User: The target is a methylated-DNA--protein-cysteine methyltransferase from Pseudomonadota, possibly just one domain: MKDSNELHRQILEVIALIPYGKVATYGQIAKLAGIPKHARLVGYVLKHLDQESSIPWHRVINSQGKISVIRINEKGENIQKQLLADEGIYVLNNKINLKVFSWIP

The starting binder is a nanobody: QWQLVESGGGLVQAGGSLRLSCTASGFGDRILAYAWYRQTAGNEREWVAFILRKGSGSEAKSVKGRFTISRDNAKNTVYLQMNSLKPEDTAVYYCATYAYNPRRGVVDQYWGQGTPVTVSS

Structure prediction before any mutation:
């Protein structure tokens, strides 16, 4: 059984592979990292991610195509939505069209 | 400059086994992950398996328990061990790498030419 630091590293490495302009679900990341039953760990790793990290955490969304509402800047704006918009990924009512933007490794 | 050379495909009877190999060259130490995809006529490519260069692999639900991805990092080679083959596994199998492209400053995906696999009933 891998220790938690190794699992965290593998999760981050998979997330780093999501191409510009594409998204993946927590479950998809967990599956590719070899821990398909542990999508919650993906969320935990991203919640504890260093603010200076270059990991494209904004490209990870839930299975319904919805973004997280947790990371809000001081102006009340959703940071994930802004980062996705910079990549041409349009979020409508906090939802992304997975048929268009889903990463399929 | 870079190459992905697939081998190991061919004709096999249902229930049989094949081992696909894909050797990557021209990437140096820039490879981060390998994948296998497959494609049948008239359909989109289907993900089959994925492995981090320094981690474990995973396989699609449709082949889990029958196919196993592995790698030999010293040879920059990825493998797909295909057991208990079914006629439904008939496809062209493609090797892919995910590698850092220093000219573009991003991770890019690179594809092999594909190797046909035919499983007869």
């Amino acid at each position: 059984m891998k220790d938690s630091n190794e699992l965290h590293r593998q999760i981050l490495e998979v997330i780093a592979l999501i191409p510009y302009g594409k998204v993946a679900t927590y479950g998809q990341i967990a599956k590719l990292a070899g821990i398909p039953k542990h999508a919650r760990l993906v969320g935990y790793v991203l919640k504890h991610l260093d603010q200076e990290s270059s990991i494209p955490w904004h490209r990870v969304i839930n299975s319904q195509g919805k973004i997280s509402v947790i990371r809000i800047n001081e102006k009340g704006e959703n940071i994930q939505k802004q980062l996705l918009a910079d990549e041409g990924i349009y979020v409508l009512n906090n939802k992304i069209n997975l048929k268009v933007f889903s990463w399929i490794p | 400059q870079w190459q992905l050379v697939e081998s190991g495909g061919g004709l096999v009877q249902a229930g049989g086994s094949l081992r696909l190999s894909c050797t990557a060259s021209g990437f140096g130490d820039r490879i981060l992950a390998y994948a296998w995809y497959r494609q049948t006529a008239g359909n989109e490519r289907e993900w089959v398996a994925f492995i981090l260069r320094k981690g474990s692999g995973s396989e699609a639900k449709s082949v889990k328990g029958r196919f196993t991805i592995s790698r030999d990092n010293a040879k920059n080679t990825v493998y797909l061990q295909m057991n208990s083959l079914k006629p439904e596994d008939t496809a062209v199998y493609y090797c892919a790498t995910y590698a850092y492209n220093p000219r573009r400053g991003v991770v890019d995906q690179y594809w092999g030419q594909g190797t046909p696999v035919t499983v007869s009933s």

Where do they meet?

Advisor: Mainly along the target's first helices and its C-terminal tail. With sequential numbering rather than an antibody scheme, the binder's CDR2 lies against target Q10, E13, V14, L17 and L32, while binder Y37, W47 and Y98 meet the tail around P105. All structures and binding changes here are computed, not measured.

User: Binder G55, in CDR2, grazes target Q10. Can you tell me whether G55S improves or worsens binding?

Advisor: Worsens it, by prediction. No reliable pose emerges. The loop may need glycine's flexibility, but so faint a contact explains little.

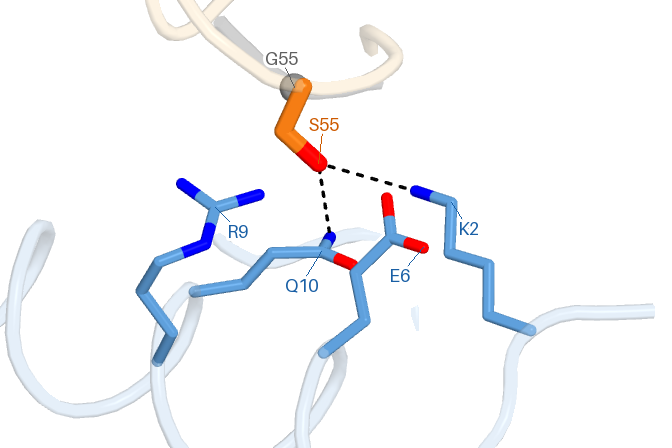
G55S is shown near target K2, E6, R9 and Q10, with the old side chain gray, the new one orange and target residues blue. Each close-up shows one of several predicted models, with close polar atoms joined by dashes; the text goes by what most predictions agree on, which may be fewer bonds.

User: Binder A33, in CDR1, just reaches target L17. Does binding get worse or better with the A33L variant?

Advisor: Worse, most likely. The modelled binder finds no clear placement, perhaps because leucine needs more room than this spot offers.

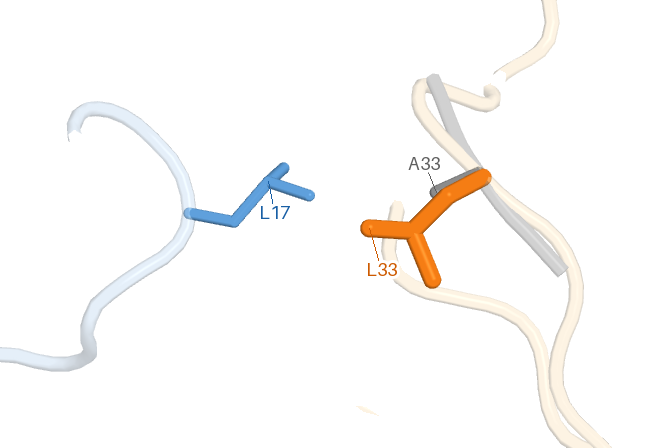
A33L is overlaid on the earlier pose beside target L17.

User: Binder S58, in CDR2, hydrogen-bonds to the backbone of target K31. What's S58K likely to do to binding?

Advisor: Likely diminish it. The predicted complex is uncertain. A long lysine probably cannot replace serine's short reach to that backbone.

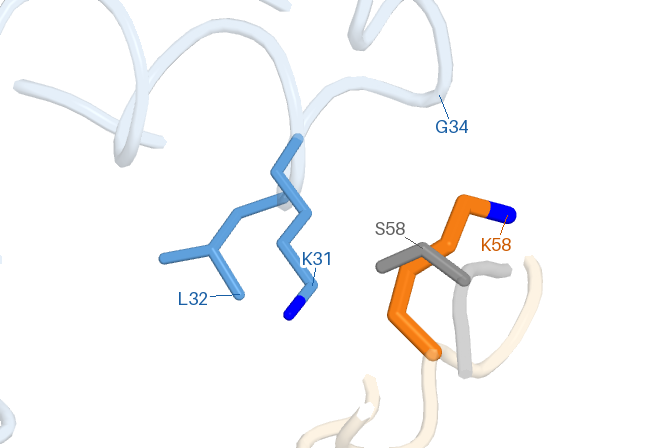
S58K is shown with target K31, L32 and G34.

User: In CDR2, F50 rests on target L17 and L32, and K54 has a backbone hydrogen bond with target R9. Does F50V/K54M improve or worsen binding?

Advisor: Worsens it, in the prediction, leaving no dependable pose. Losing either the aromatic ring or the positive charge could be responsible.

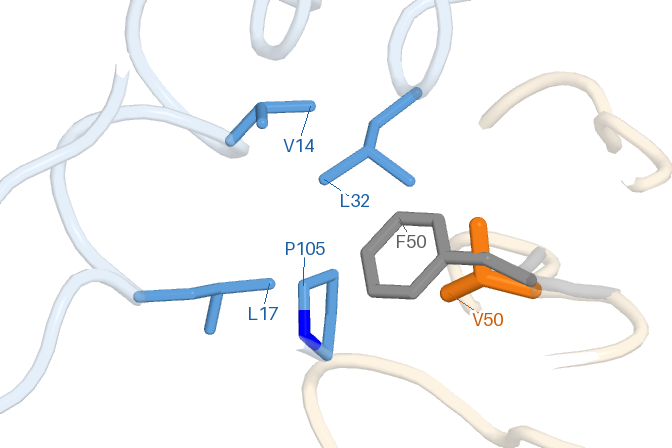
F50V is overlaid on the earlier pose near target V14, L17, L32 and P105.

User: Binder V107, in CDR3, brushes target L17. Does binding get worse or better with V107P?

Advisor: Far better, most likely, making this the best design so far. P107 now sits against target L17, and binder Y98 gains a contact there too. Fuller burial of that hydrophobic side chain plausibly explains the predicted gain.

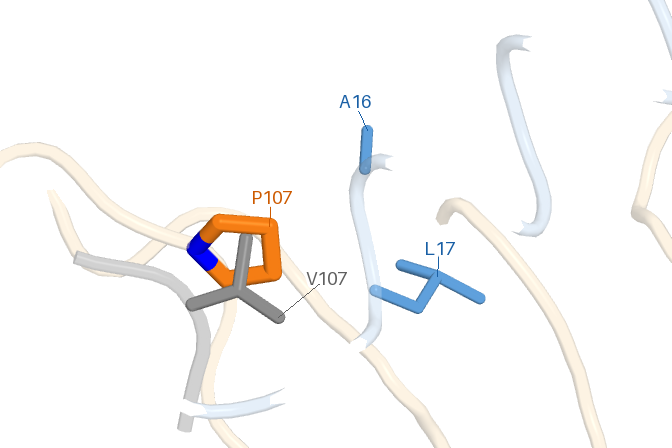
V107P is shown beside target A16 and L17.

User: With P107 carried forward, what's K54R likely to do? The lysine has that backbone hydrogen bond with target R9.

Advisor: Likely enhance binding greatly, so R54 joins P107 in the best design so far. In the model it keeps the backbone bond, lies against target R9 and forms a salt bridge with target E13. These gains apparently outweigh the nearness of R9's positive charge.

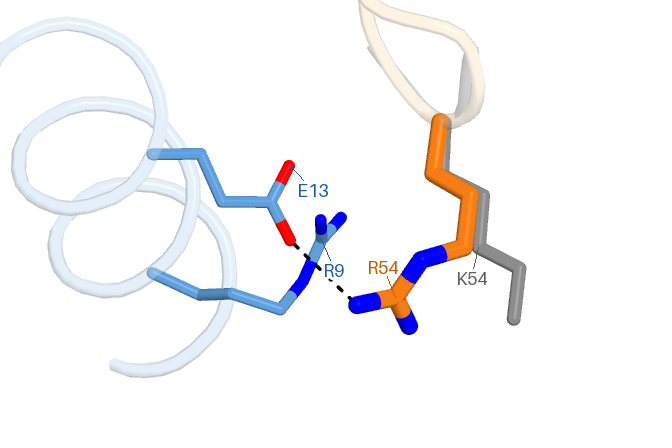
K54R is shown with target R9 and E13.

User: Binder L52, in CDR2, nestles among target Q10, E13 and V14. Does L52T improve or worsen binding?

Advisor: It is predicted to worsen it sharply, with no convincing pose. Threonine is shorter and more polar, and probably covers this helix surface poorly.

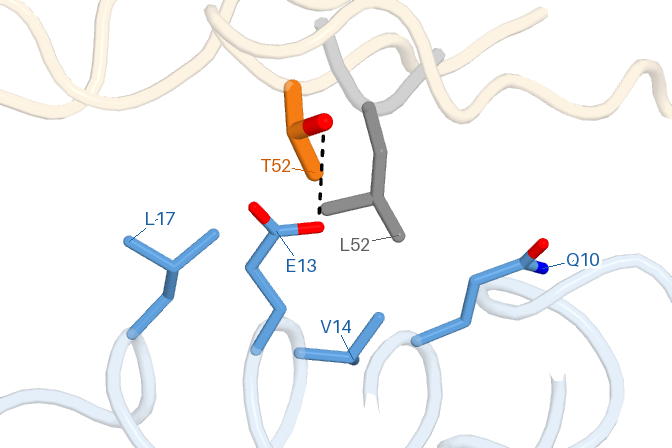
L52T is shown with target Q10, E13, V14 and L17.

User: At that same contact with target Q10, E13 and V14, is binding worse or better with L52H?

Advisor: Much worse, most likely. Modelled H52 touches target Q10 and hydrogen-bonds to E13, but loses V14. Binder W47 also leaves target K31 and L32, while R54's backbone bond moves from target R9 to K2. New contacts, including binder P107 on target A16, seem not to repay the lost packing.

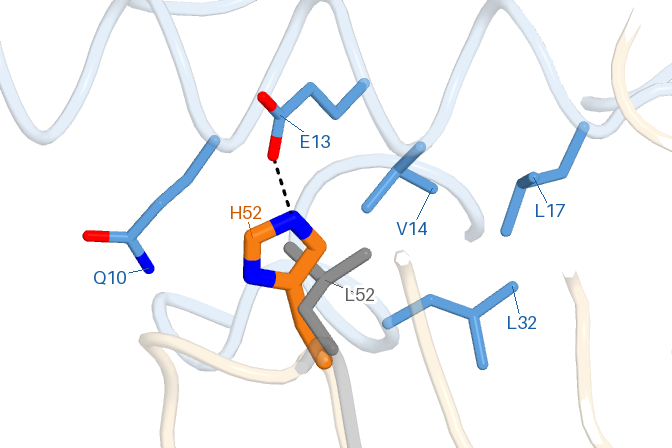
L52H is shown with target Q10, E13 and V14.

User: Binder S56, in CDR2, hydrogen-bonds to target K2. What's S56R likely to do to binding?

Advisor: Likely nothing much, so S56 stays. The modelled bond disappears and arginine sits near K2's like charge, which suggests this contact matters little.

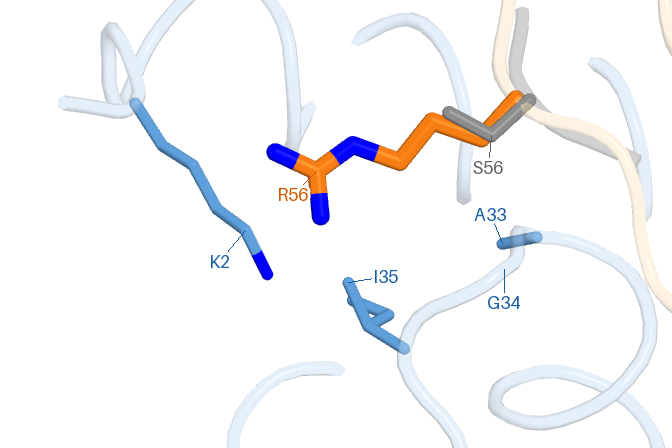
S56R is shown with target K2, A33, G34 and I35.

User: Binder F50 covers target L17 and L32, and L52 covers target Q10, E13 and V14. Does F50Y/L52H improve or worsen binding?

Advisor: Worsens it greatly, by prediction, and the pose is unresolved. L52H alone is already very costly, so the tyrosine's effect cannot be judged.

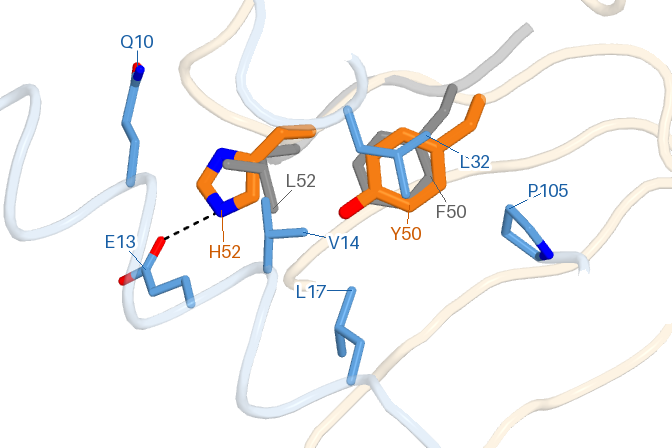
F50Y/L52H is shown with target Q10, E13, V14, L17 and L32.

User: Binder Y98, in CDR3, lies against target L17 and W103. Is binding worse or better with Y98L?

Advisor: Far worse, most likely. No trustworthy arrangement is predicted. A broad aromatic ring may be needed to span the target's helix and tail.

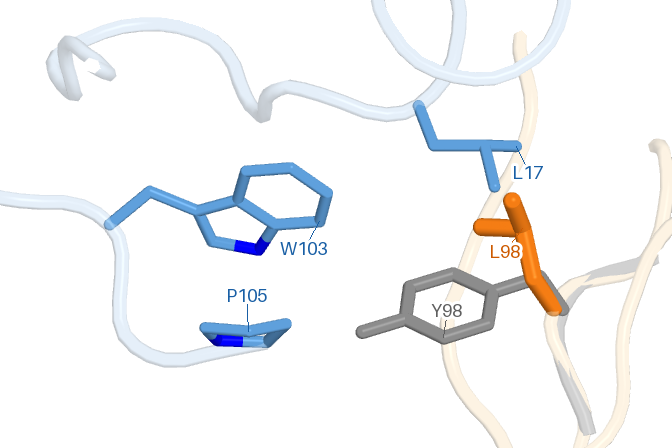
Y98L is overlaid on the earlier pose near target L17, W103 and P105.

User: What's F50M/S58Y likely to do? Binder F50 contacts target L17 and L32, and S58 bonds to target K31's backbone.

Advisor: Likely diminish binding severely, with no settled pose in the model. Methionine gives up a flat ring and tyrosine may crowd the target backbone, but their effects cannot be separated.

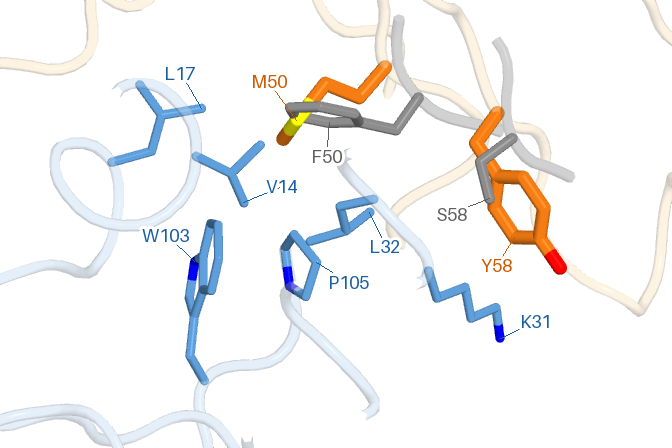
F50M/S58Y is shown with target V14, L17, K31 and L32.

User: Binder P107 rests on target L17. Does P107F improve or worsen binding?

Advisor: Neither; the prediction looks neutral, and P107 stays. Phenylalanine also covers L17, while binder L32 reaches target E13 and binder R54 adds a backbone bond with target Q10. Covering L17 seems to matter more than proline's rigidity.

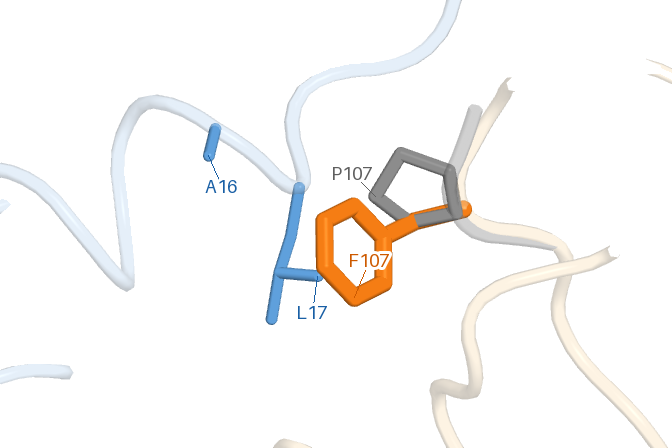
P107F is shown beside target A16 and L17.

User: Binder G57, in CDR2, has no consistent target contact, while Y98 touches target L17 and W103. Is binding worse or better with G57P/Y98F?

Advisor: Better, most likely, and both mutations enter the best design so far. In the model, P57 skims target G34, and F98 adds target P105 to its contacts. Binder F50 gains target V14, and S58 gains target L32. A stiffer loop, a less polar ring or both could account for this.

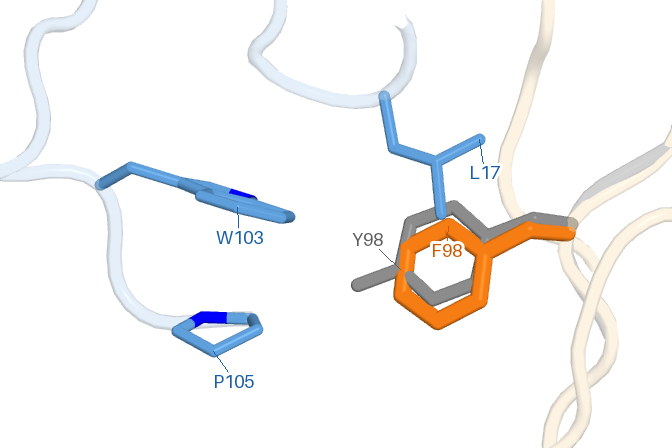
Y98F is shown with target L17, W103 and P105.

User: Binder F50 now touches target V14, L17 and L32, and F98 touches target L17, W103 and P105. What's F50R/F98Y likely to do?

Advisor: Likely diminish binding drastically; the model cannot place the binder reliably. Tyrosine works at 98 in earlier designs, so suspicion falls on arginine's charge in a hydrophobic patch, though this variant does not isolate it.

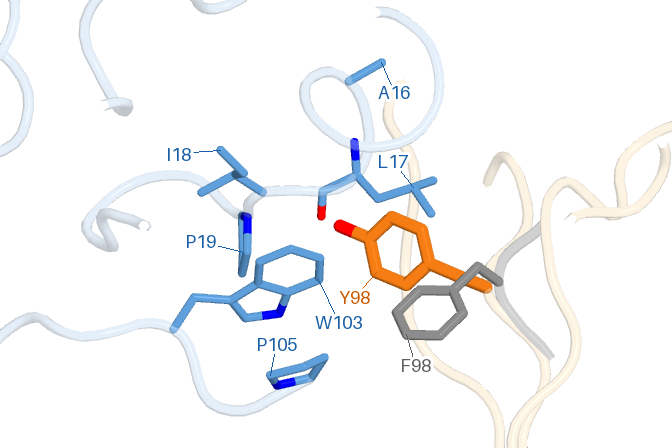
F98Y is overlaid on the earlier pose near target L17, W103 and P105.

User: Binder S58 bonds to target K31's backbone and now touches target L32. Does S58N improve or worsen binding?

Advisor: Worsens it substantially, by prediction. Asparagine keeps both contacts and also leans on K31, but binder E59 loses its backbone hydrogen bond with that residue. The larger side chain may nudge its neighbour away, although the contacts hardly explain so large a drop.

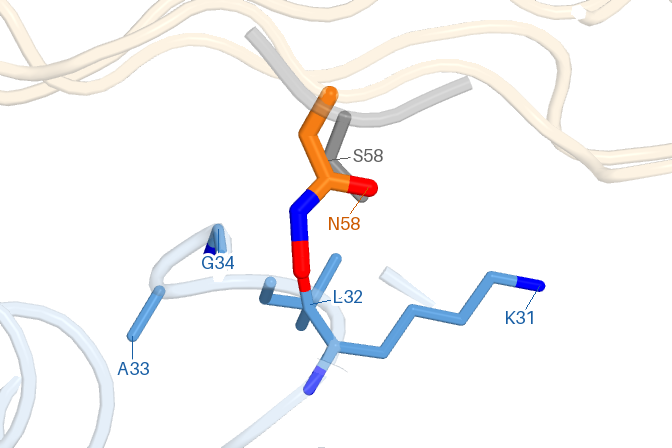
S58N is shown with target K31, L32, A33 and G34.

User: With binder S58 on target K31 and L32, and P107 on target L17, is binding worse or better with S58R/P107L?

Advisor: Much worse, most likely, with no credible modelled pose. Position 107 accepts phenylalanine, whereas lysine and asparagine each hurt at 58, so arginine is the likelier cause.

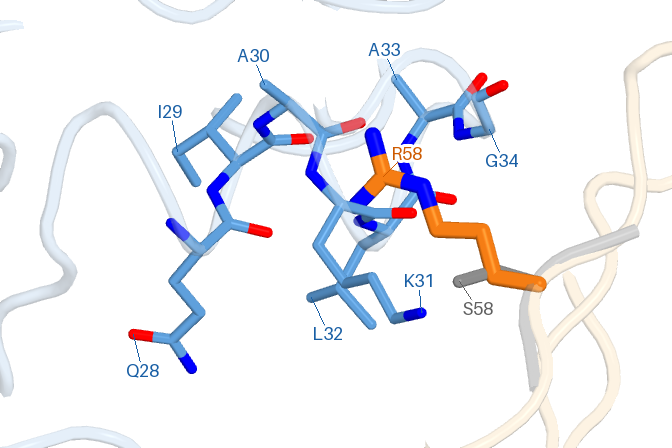
S58R is overlaid on the earlier pose near target K31, L32 and G34.

User: What's L52R/S58K likely to do? Binder L52 meets target Q10, E13 and V14, and S58 meets target K31 and L32.

Advisor: Likely diminish binding steeply. The prediction yields no firm complex. Both mutations put long, charged side chains into apparently snug positions, so both may contribute.

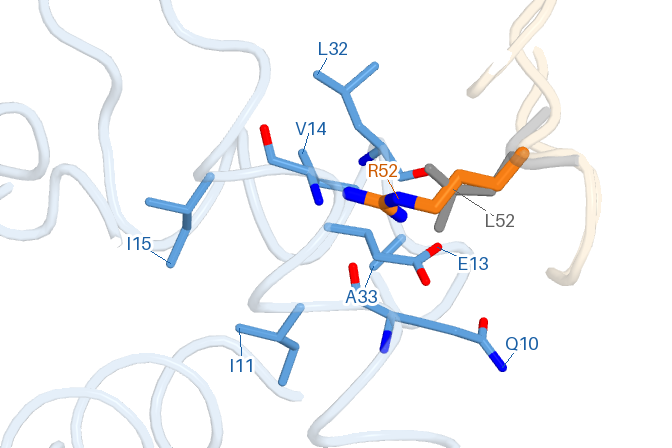
L52R is overlaid on the earlier pose near target Q10, E13 and V14.

User: Binder L52 sits on target Q10, E13 and V14, and G55 lightly touches Q10. Does L52Y/G55T improve or worsen binding?

Advisor: It is predicted to worsen it greatly. Y52 keeps those contacts and hydrogen-bonds to target E13, while T55 has no lasting contact. The binder shifts, however, with F50 losing target V14 and R54 losing its backbone bond with target R9. Either tyrosine's bulk or the loss of glycine could displace the loop.

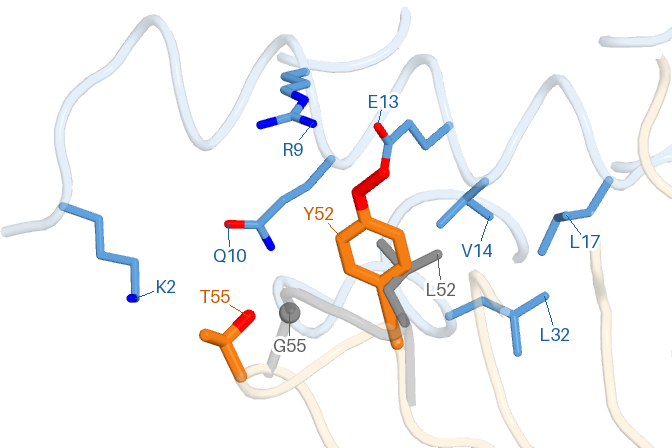
L52Y/G55T is shown with target R9, Q10, E13 and V14.

User: Which design comes out best overall?

Advisor: The one carrying K54R/G57P/Y98F/V107P, predicted to bind far better than the start: QWQLVESGGGLVQAGGSLRLSCTASGFGDRILAYAWYRQTAGNEREWVAFILRRGSPSEAKSVKGRFTISRDNAKNTVYLQMNSLKPEDTAVYYCATFAYNPRRGVPDQYWGQGTPVTVSS

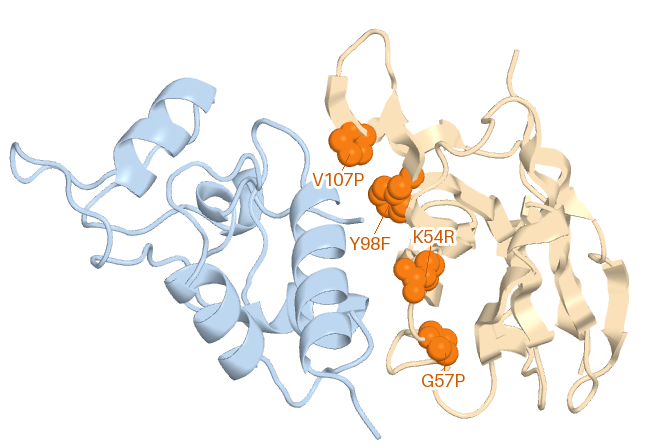
The whole final complex is shown with the target pale blue, the binder pale orange and the side chains of K54R/G57P/Y98F/V107P as orange spheres.

User: What does this target want from a binder?

Advisor: The predictions favor hydrophobic cover centred on target L17. That means phenylalanine at binder position 50 over target V14, L17 and L32, leucine at 52 against the first helix, an aromatic ring at 98 reaching target W103 and P105, and proline or phenylalanine at 107. Binder L32, Y37 and W47 add contacts but are not varied here.

Around that core, they favor arginine at 54 near the target's glutamates; its salt bridge is with E13 when introduced and E6 in the final model. They also favor a small serine at 58, where it and binder E59 hydrogen-bond with target K31. Position 56 appears more forgiving.

They disfavor polar replacements at 52, larger residues at 58, leucine at 33 or 98, and serine in place of G55. Every variant replacing F50 also fares worse, though always alongside another mutation. In these models, an added hydrogen bond to target E13 does not make up for disturbed hydrophobic packing.